Q: What are the two sequences?

A: The target is a hemerythrin-like domain-containing protein from Cytophagales, or possibly one domain of it: MVTWEERFETGFEEIDEQHQSLFNYINDLEECLNDRYFEGPRIEIILNFFQMFCATHFSLEESCMLKEHCSAYEQNKEAHGKFLDYYKKFRVNYKPAKNKEVLLKEFHEVLIKWLVNHIMKIDMKLKKGK

The starting design is a 72-residue minibinder: SPDRKAEEIVKQMESLSDYILNRYFRLRIEVKAKKEAGDDEDAKILEVEAANPAEIYRENQELIEESKALLQ

Folding the sequences together gives this model.
Amino acid sequence: MVTWEERFETGFEEIDEQHQSLFNYINDLEECLNDRYFEGPRIEIILNFFQMFCATHFSLEESCMLKEHCSAYEQNKEAHGKFLDYYKKFRVNYKPAKNKEVLLKEFHEVLIKWLVNHIMKIDMKLKKGK
Amino acid sequence: SPDRKAEEIVKQMESLSDYILNRYFRLRIEVKAKKEAGDDEDAKILEVEAANPAEIYRENQELIEESKALLQ
């Protein structure tokens, strides 16, 4: 479970709204784990949605950093690319897996750690002092 | 019986696809504005960010079609 807090705010409303949506996604995924939805339409649709949402969100952040001349632009773009590569590998491994519960739990934990660290260390570079 | 949560997520996917297309058009307007302002370096970089809307749209439509099929 992740809870949105003021410390995550970059000050860019659209970015902050999308970060809150990602927190909601993480918590919705945790609900699927608790209800043991490791296979079937719901989990596959959730994973498809996440793939679309991340691509859009990462593009928005990168464009925002570029327009603001943020020094973290290249760092952010690299981190986003690595995460998308990780996610695609996860999807490829997940589809045929017999141990889907273990893989989904691992993905959920990786996602929480990655997202919080990414926001606090990279996206916060968008936040203007004062 | 149909899974209402899964149906709602597919509707969100369709709305997100529309948002992505509109964002692409906004980026192209910004590129044009940067070029007119003489910000050629920024315009070039933003243009790269906007360069693959057809691929993004195609990938999103594949995911949406797959997700709709799963609801059936």

Q: Where do they meet?

A: Two binder helices lie against a mostly helical site. The target offers a nonpolar strip of Ile45, Ile46, Phe49, Met52 and Phe53, with Arg42 at one end and Glu14, Ser59, Ser63 and Lys67 toward the other. All structures and mutation outcomes here are computed, not measured. Each step is compared with the parent, the best design so far.

Q: What's the predicted verdict on mutating the binder's Leu16 to Tyr, Tyr19 to Ala and Ile64 to Glu?

A: Unfavorable: weaker binding is expected, in a different pose. Leu16 rests against the target's Met52, Phe53 and Thr56, whereas Tyr16 reaches only Met52. Ala19 loses the tyrosine's contact with Thr56 and hydrogen bond to Glu14 on the target. Position 64 trades a nonpolar contact with the target's Met52 for a charge beside its Phe49. Any of these could contribute, and the parent stays.

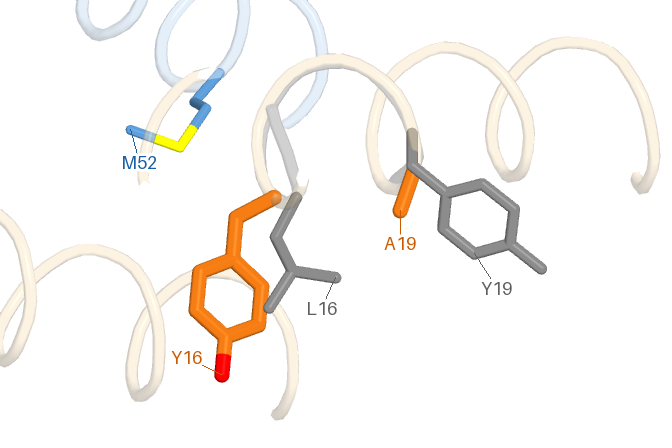
Leu16 to Tyr and Tyr19 to Ala near the target's Met52, with the old binder laid onto the new pose, old side chains gray, new ones orange and target residues blue. The close-ups each come from a single predicted structure, whose polar contacts are dashed; the text goes by what most predictions agree on, which may be fewer bonds.

Q: What is expected of Lys5 to Glu?

A: Binding is likely comparable to the parent's. Glu5 turns a simple contact with the target's Arg42 into a salt bridge, but the binder's Asp3 loses its own bridge to that arginine, and Val10 and Ile20 lose contacts. The gain may just be offset, and the mutation is dropped.

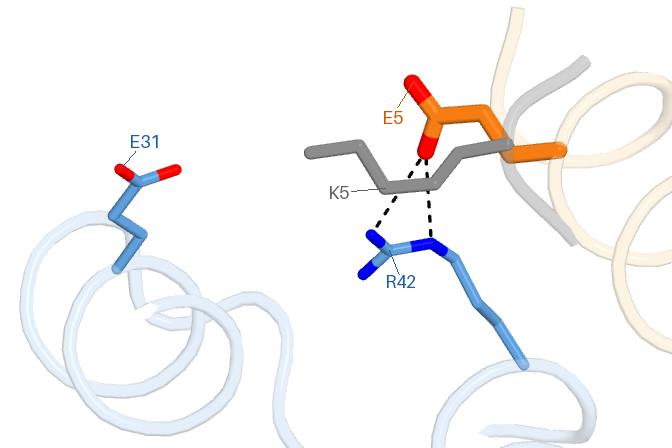
Lys5 to Glu, with the target's Glu31 and Arg42.

Q: Suppose I claim Leu46 to Tyr gives a better predicted binder. Do you agree?

A: No, it comes out about equal. Both side chains lie against the target's Lys67, so the ring appears to add little. Leu46 stays.

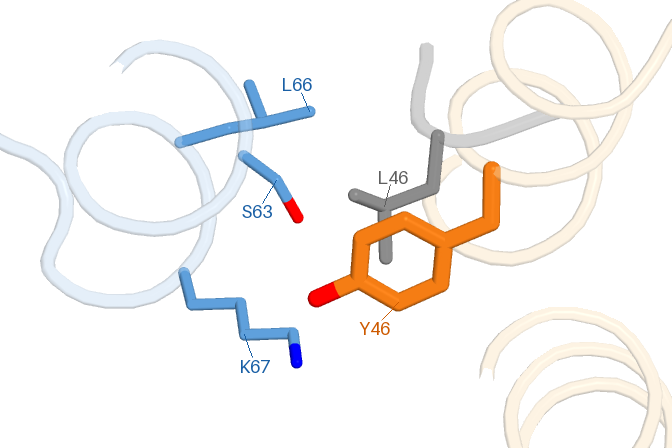
Leu46 to Tyr, with the target's Ser63, Leu66 and Lys67.

Q: Is modelled binding lower or higher after Lys32 to Arg?

A: Neither; the prediction is essentially the same. Neither side chain makes lasting contact with the target. The binder's Arg26 loses its salt bridge to the target's Glu14 at no evident cost, and the parent is unchanged.

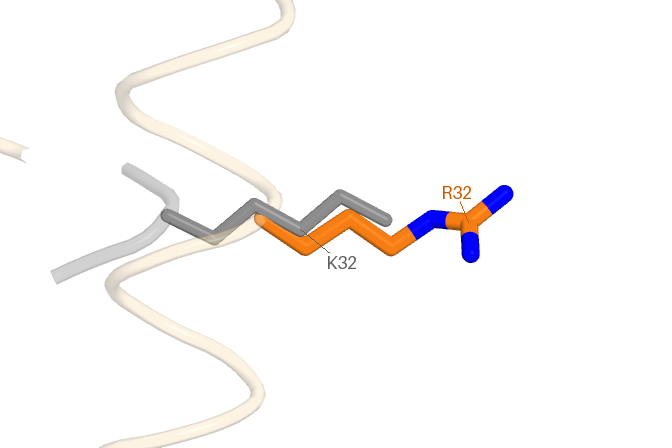
Lys32 to Arg, with no target residue near enough to draw.

Q: Any predicted penalty from Glu66 to Gln?

A: None, and no bonus either. Both only graze the target's Asn48, and a new contact between the binder's Leu70 and the target's Glu44 makes no clear difference. Glu66 stays.

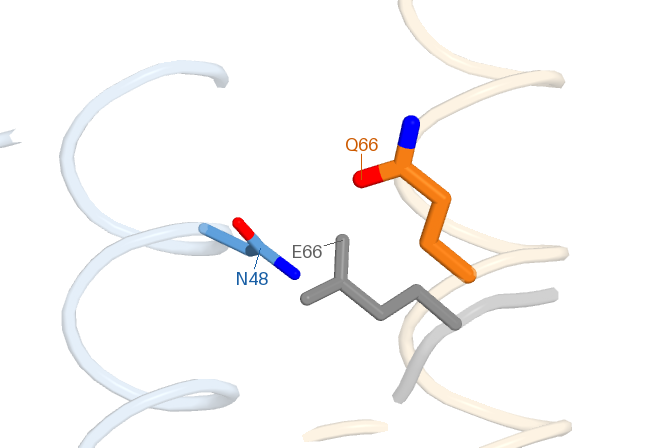
Glu66 to Gln, with the target's Asn48.

Q: Is the target expected to be bound less tightly after Ile9 to Val, Met13 to Lys and Glu66 to Asp?

A: Yes, the prediction is looser binding, with a shifted pose. Ile9 spans the target's Ile45, Ile46 and Phe49, while the smaller Val9 keeps only Ile46. Met13 sits against the target's Asn48, Phe49 and Met52; Lys13 meets its Tyr25 and Phe49 instead. Asp66 has no stable contact, and the binder's Leu16 leaves the target's Met52 and Thr56. Despite new contacts elsewhere, poorer cover of the nonpolar strip is a plausible cause, though no single mutation can be blamed. All three are dropped.

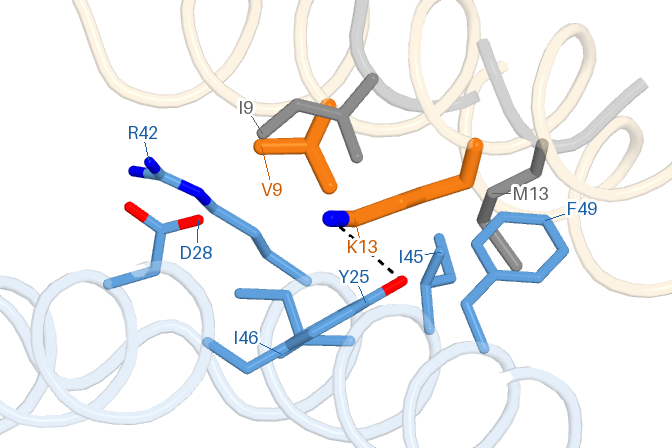
Met13 to Lys and Ile9 to Val, with the old binder laid onto the new pose, near the target's Tyr25, Ile45, Ile46 and Phe49.

Q: What's the computed verdict on Pro53 to Ala?

A: Favorable: stronger binding is predicted, and this becomes the parent. The contacts don't explain it. Neither residue steadily touches the target, and the binder even loses a hydrogen bond from Arg23 to the target's Ser59 and the bridge from Arg26 to its Glu14. Proline lacks a backbone amide hydrogen, so alanine may suit the binder's second helix better.

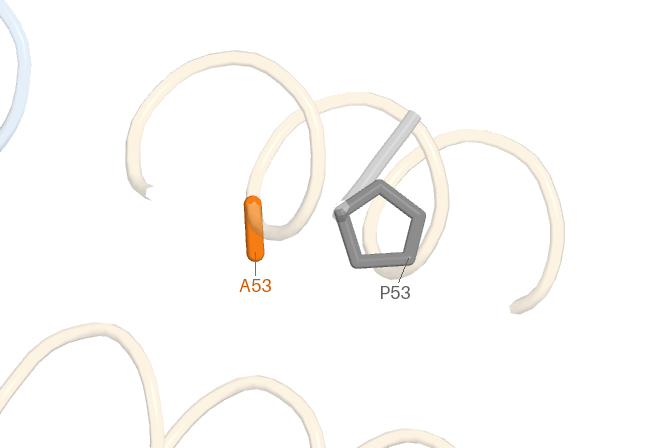
Pro53 to Ala, with the old binder laid onto the new pose and no target residue near enough to draw.

Q: How should Asp3 to Arg compare with that parent?

A: Binding is likely similar. Asp3's salt bridge with the target's Arg42 disappears, Arg3 finds no regular partner, and the binder's Val10 leaves the target's Ile45. The bridge seems dispensable, but Asp3 stays.

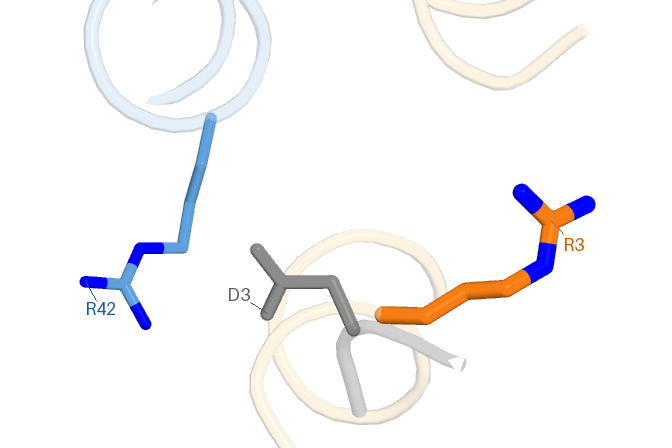
Asp3 to Arg, with the target's Arg42.

Q: Would you agree that Ile56 to Gln improves predicted binding?

A: No, it's about equal. Ile56 leans on the target's Ala55, whereas Gln56 hydrogen-bonds to that residue's backbone and to the target's Ser59. Meanwhile the binder's Arg23 loses its hydrogen bond to the target's Ser63. This spot seems to accept either chemistry, and Ile56 stays.

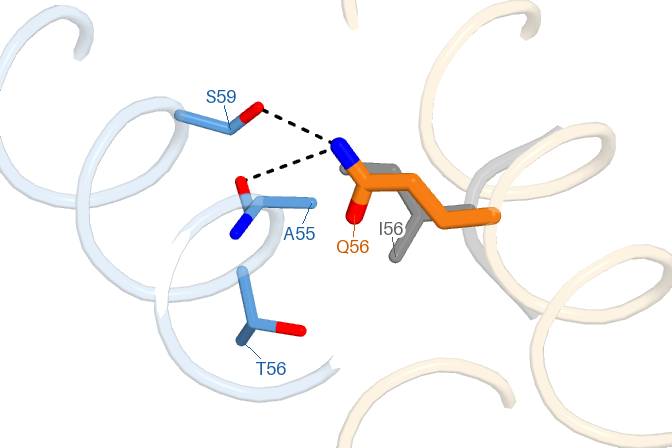
Ile56 to Gln, with the target's Ala55, Thr56 and Ser59.

Q: Does computed binding fall or rise after Asn52 to Thr?

A: It is predicted to stay essentially level. Asn52 hydrogen-bonds to the target's Ser59, which Thr52 merely brushes, so that bond probably matters little. Asn52 stays.

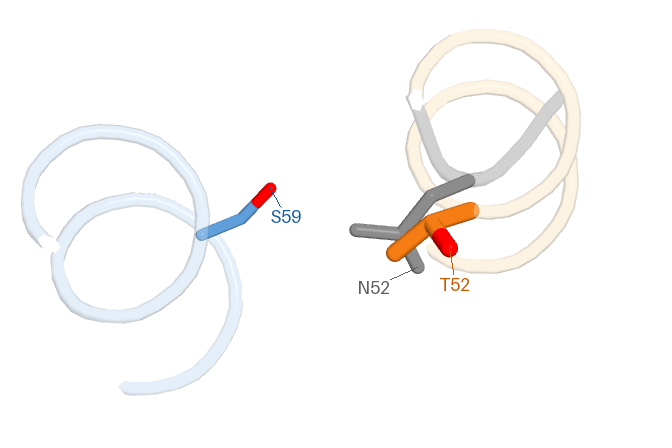
Asn52 to Thr, with the target's Ser59.

Q: Is a binding penalty expected from Asn60 to Ser?

A: None; it's a predicted bonus, and Ser60 joins the parent. Both residues touch the target's Met52, and the binder's Arg23 loses its hydrogen bond to the target's Ser63, so the contacts offer no clear reason. A smaller side chain may fit more easily beside the methionine.

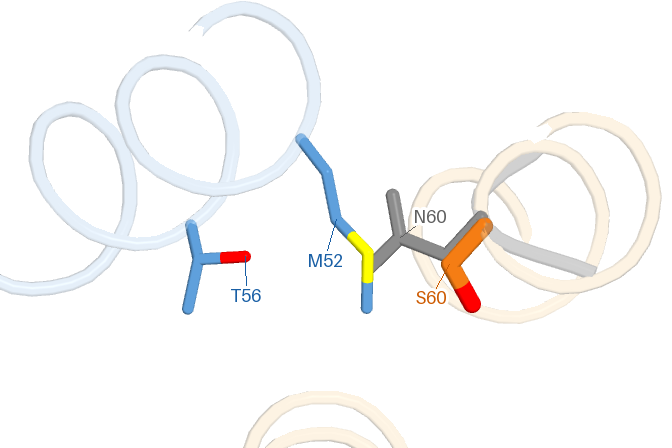
Asn60 to Ser, with the target's Met52 and Thr56.

Q: Is the modelled grip looser after Lys5 to Glu, Gln12 to Lys and Leu16 to Phe?

A: No, it is predicted to be tighter, and all three carry forward. Phe16 keeps leucine's contacts with the target's Met52, Phe53 and Thr56 and adds its Phe49, which Lys12 touches just as Gln12 does. Glu5 gives up lysine's salt bridge with the target's Asp28 for one with its Arg42, again at the expense of the binder's Asp3. The binder's Pro2 and Ile56 also reach the target's Tyr37 and Thr56, respectively. Since Glu5 alone is neutral in an earlier parent, fuller aromatic packing is an appealing explanation, but Phe16 is not tested alone.

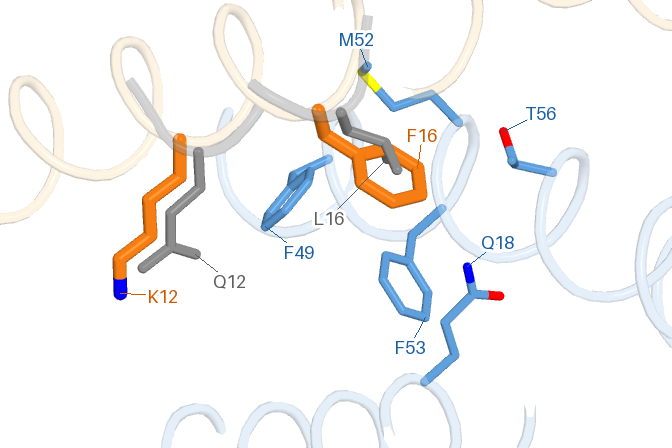
Leu16 to Phe and Gln12 to Lys, with the target's Phe49, Met52, Phe53 and Thr56.

Q: What verdict do the predictions give on Glu66 to Lys?

A: Indifferent: no real change in expected binding. Glu66 sits near the target's like-charged Glu44, and Lys66 removes that pairing without forming a lasting contact. Any repulsion seems minor, and Glu66 stays.

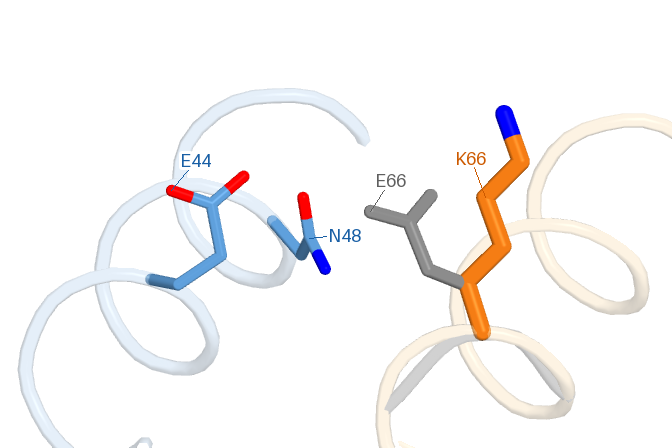
Glu66 to Lys, with the target's Glu44 and Asn48.

Q: What is the expected outcome of Arg26 to Lys, Ile64 to Leu and Ser67 to Tyr?

A: Binding is likely far weaker, and the pose shifts. Lys26 loses the salt bridge to the target's Glu14, and Leu64 loses a faint contact with its Met52. Ser67 touches the target's Ile45 and hydrogen-bonds to its Asn48; Tyr67 drops that bond and lies against its Arg42, Ile45 and Ile46. The binder's Glu5 and Ala6 lose Arg42, and Glu5 ends up near the target's like-charged Glu31. The bulky ring may push the binder out of place, though it isn't tested separately. The parent stands.

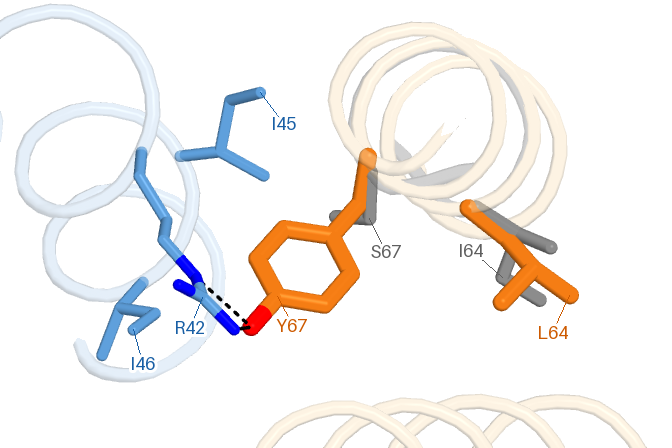
Ser67 to Tyr and Ile64 to Leu, with the old binder laid onto the new pose, near the target's Arg42, Ile45 and Ile46.

Q: Say I claim Pro2 to Val, Leu63 to His and Leu70 to Trp improve predicted binding. Agree or disagree?

A: Disagree; the variant is expected to bind worse. Val2 loses proline's contacts with the target's Tyr37 and Arg42. His63 keeps the target's Gln51 and Met52 but loses its Asn48. Trp70 adds the target's Pro41 to its Glu44 and Ile45, which may not make up for those losses. None is kept.

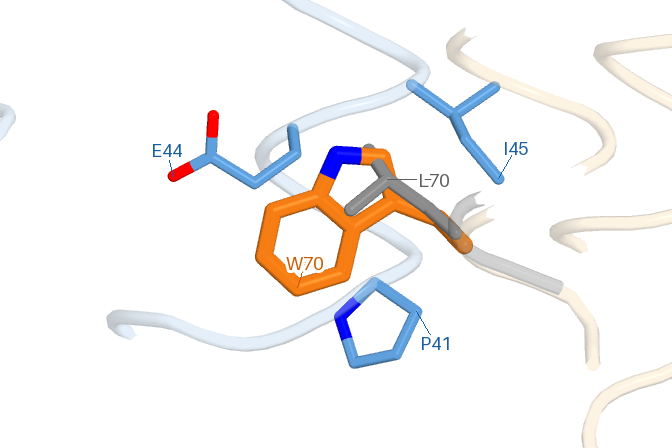
Leu70 to Trp, with the target's Pro41, Glu44 and Ile45.

Q: Is predicted binding lower or higher after Ile9 to Thr, Phe16 to Leu and Ile56 to Val?

A: The prediction is lower. Each side chain shrinks and loses a target contact: Ile46 for Thr9, Phe49 for Leu16 and Thr56 for Val56. The binder's Glu5 and Ala6 also stop resting on the target's Arg42. Thinner packing probably contributes, although the individual shares are unknown. The parent stays.

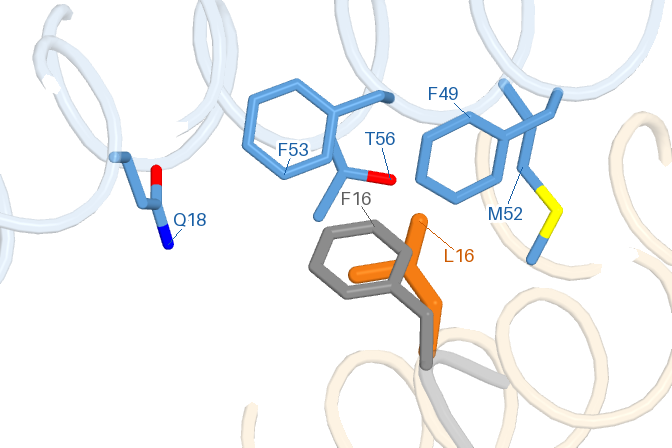
Phe16 to Leu, with the target's Phe49, Met52, Phe53 and Thr56.

Q: Which design is best overall?

A: The one carrying Lys5 to Glu, Gln12 to Lys, Leu16 to Phe, Pro53 to Ala and Asn60 to Ser. It is predicted to bind far better than the start, with a confidently modelled interface.

Its sequence is: SPDREAEEIVKKMESFSDYILNRYFRLRIEVKAKKEAGDDEDAKILEVEAANAAEIYRESQELIEESKALLQ

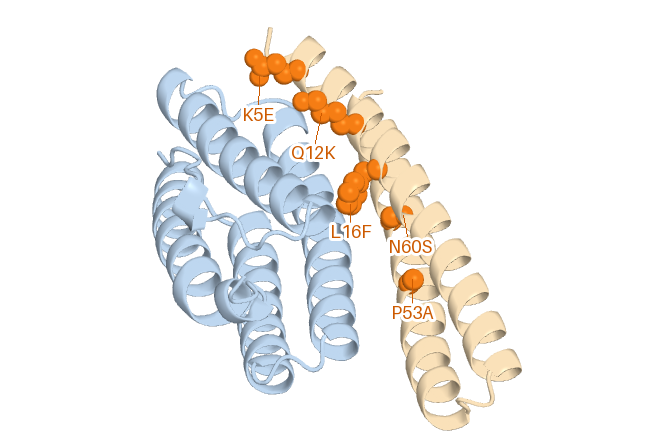
The final complex, with the target pale blue, the binder pale orange and side chains that differ from the start as orange spheres.

Q: What does this target want from a binder?

A: The predictions favor ample nonpolar side chains at the binder's Ile9, Met13 and Phe16, covering the target's strip from Ile45 to Phe53, with the binder's Leu63 and Leu70 alongside. They favor small residues at binder positions 60 and 67, and alanine over proline at 53. Around this core, the binder's Glu5 pairs with the target's Arg42, Tyr19 and Arg26 with its Glu14, and Arg23 with its Ser59, although several polar contacts prove expendable. Binder positions 3, 32, 46, 52, 56 and 66 tolerate the single mutations tried. The predictions argue against shrinking the core side chains, making them polar or adding bulk at 67, though those warnings rest on combined mutations.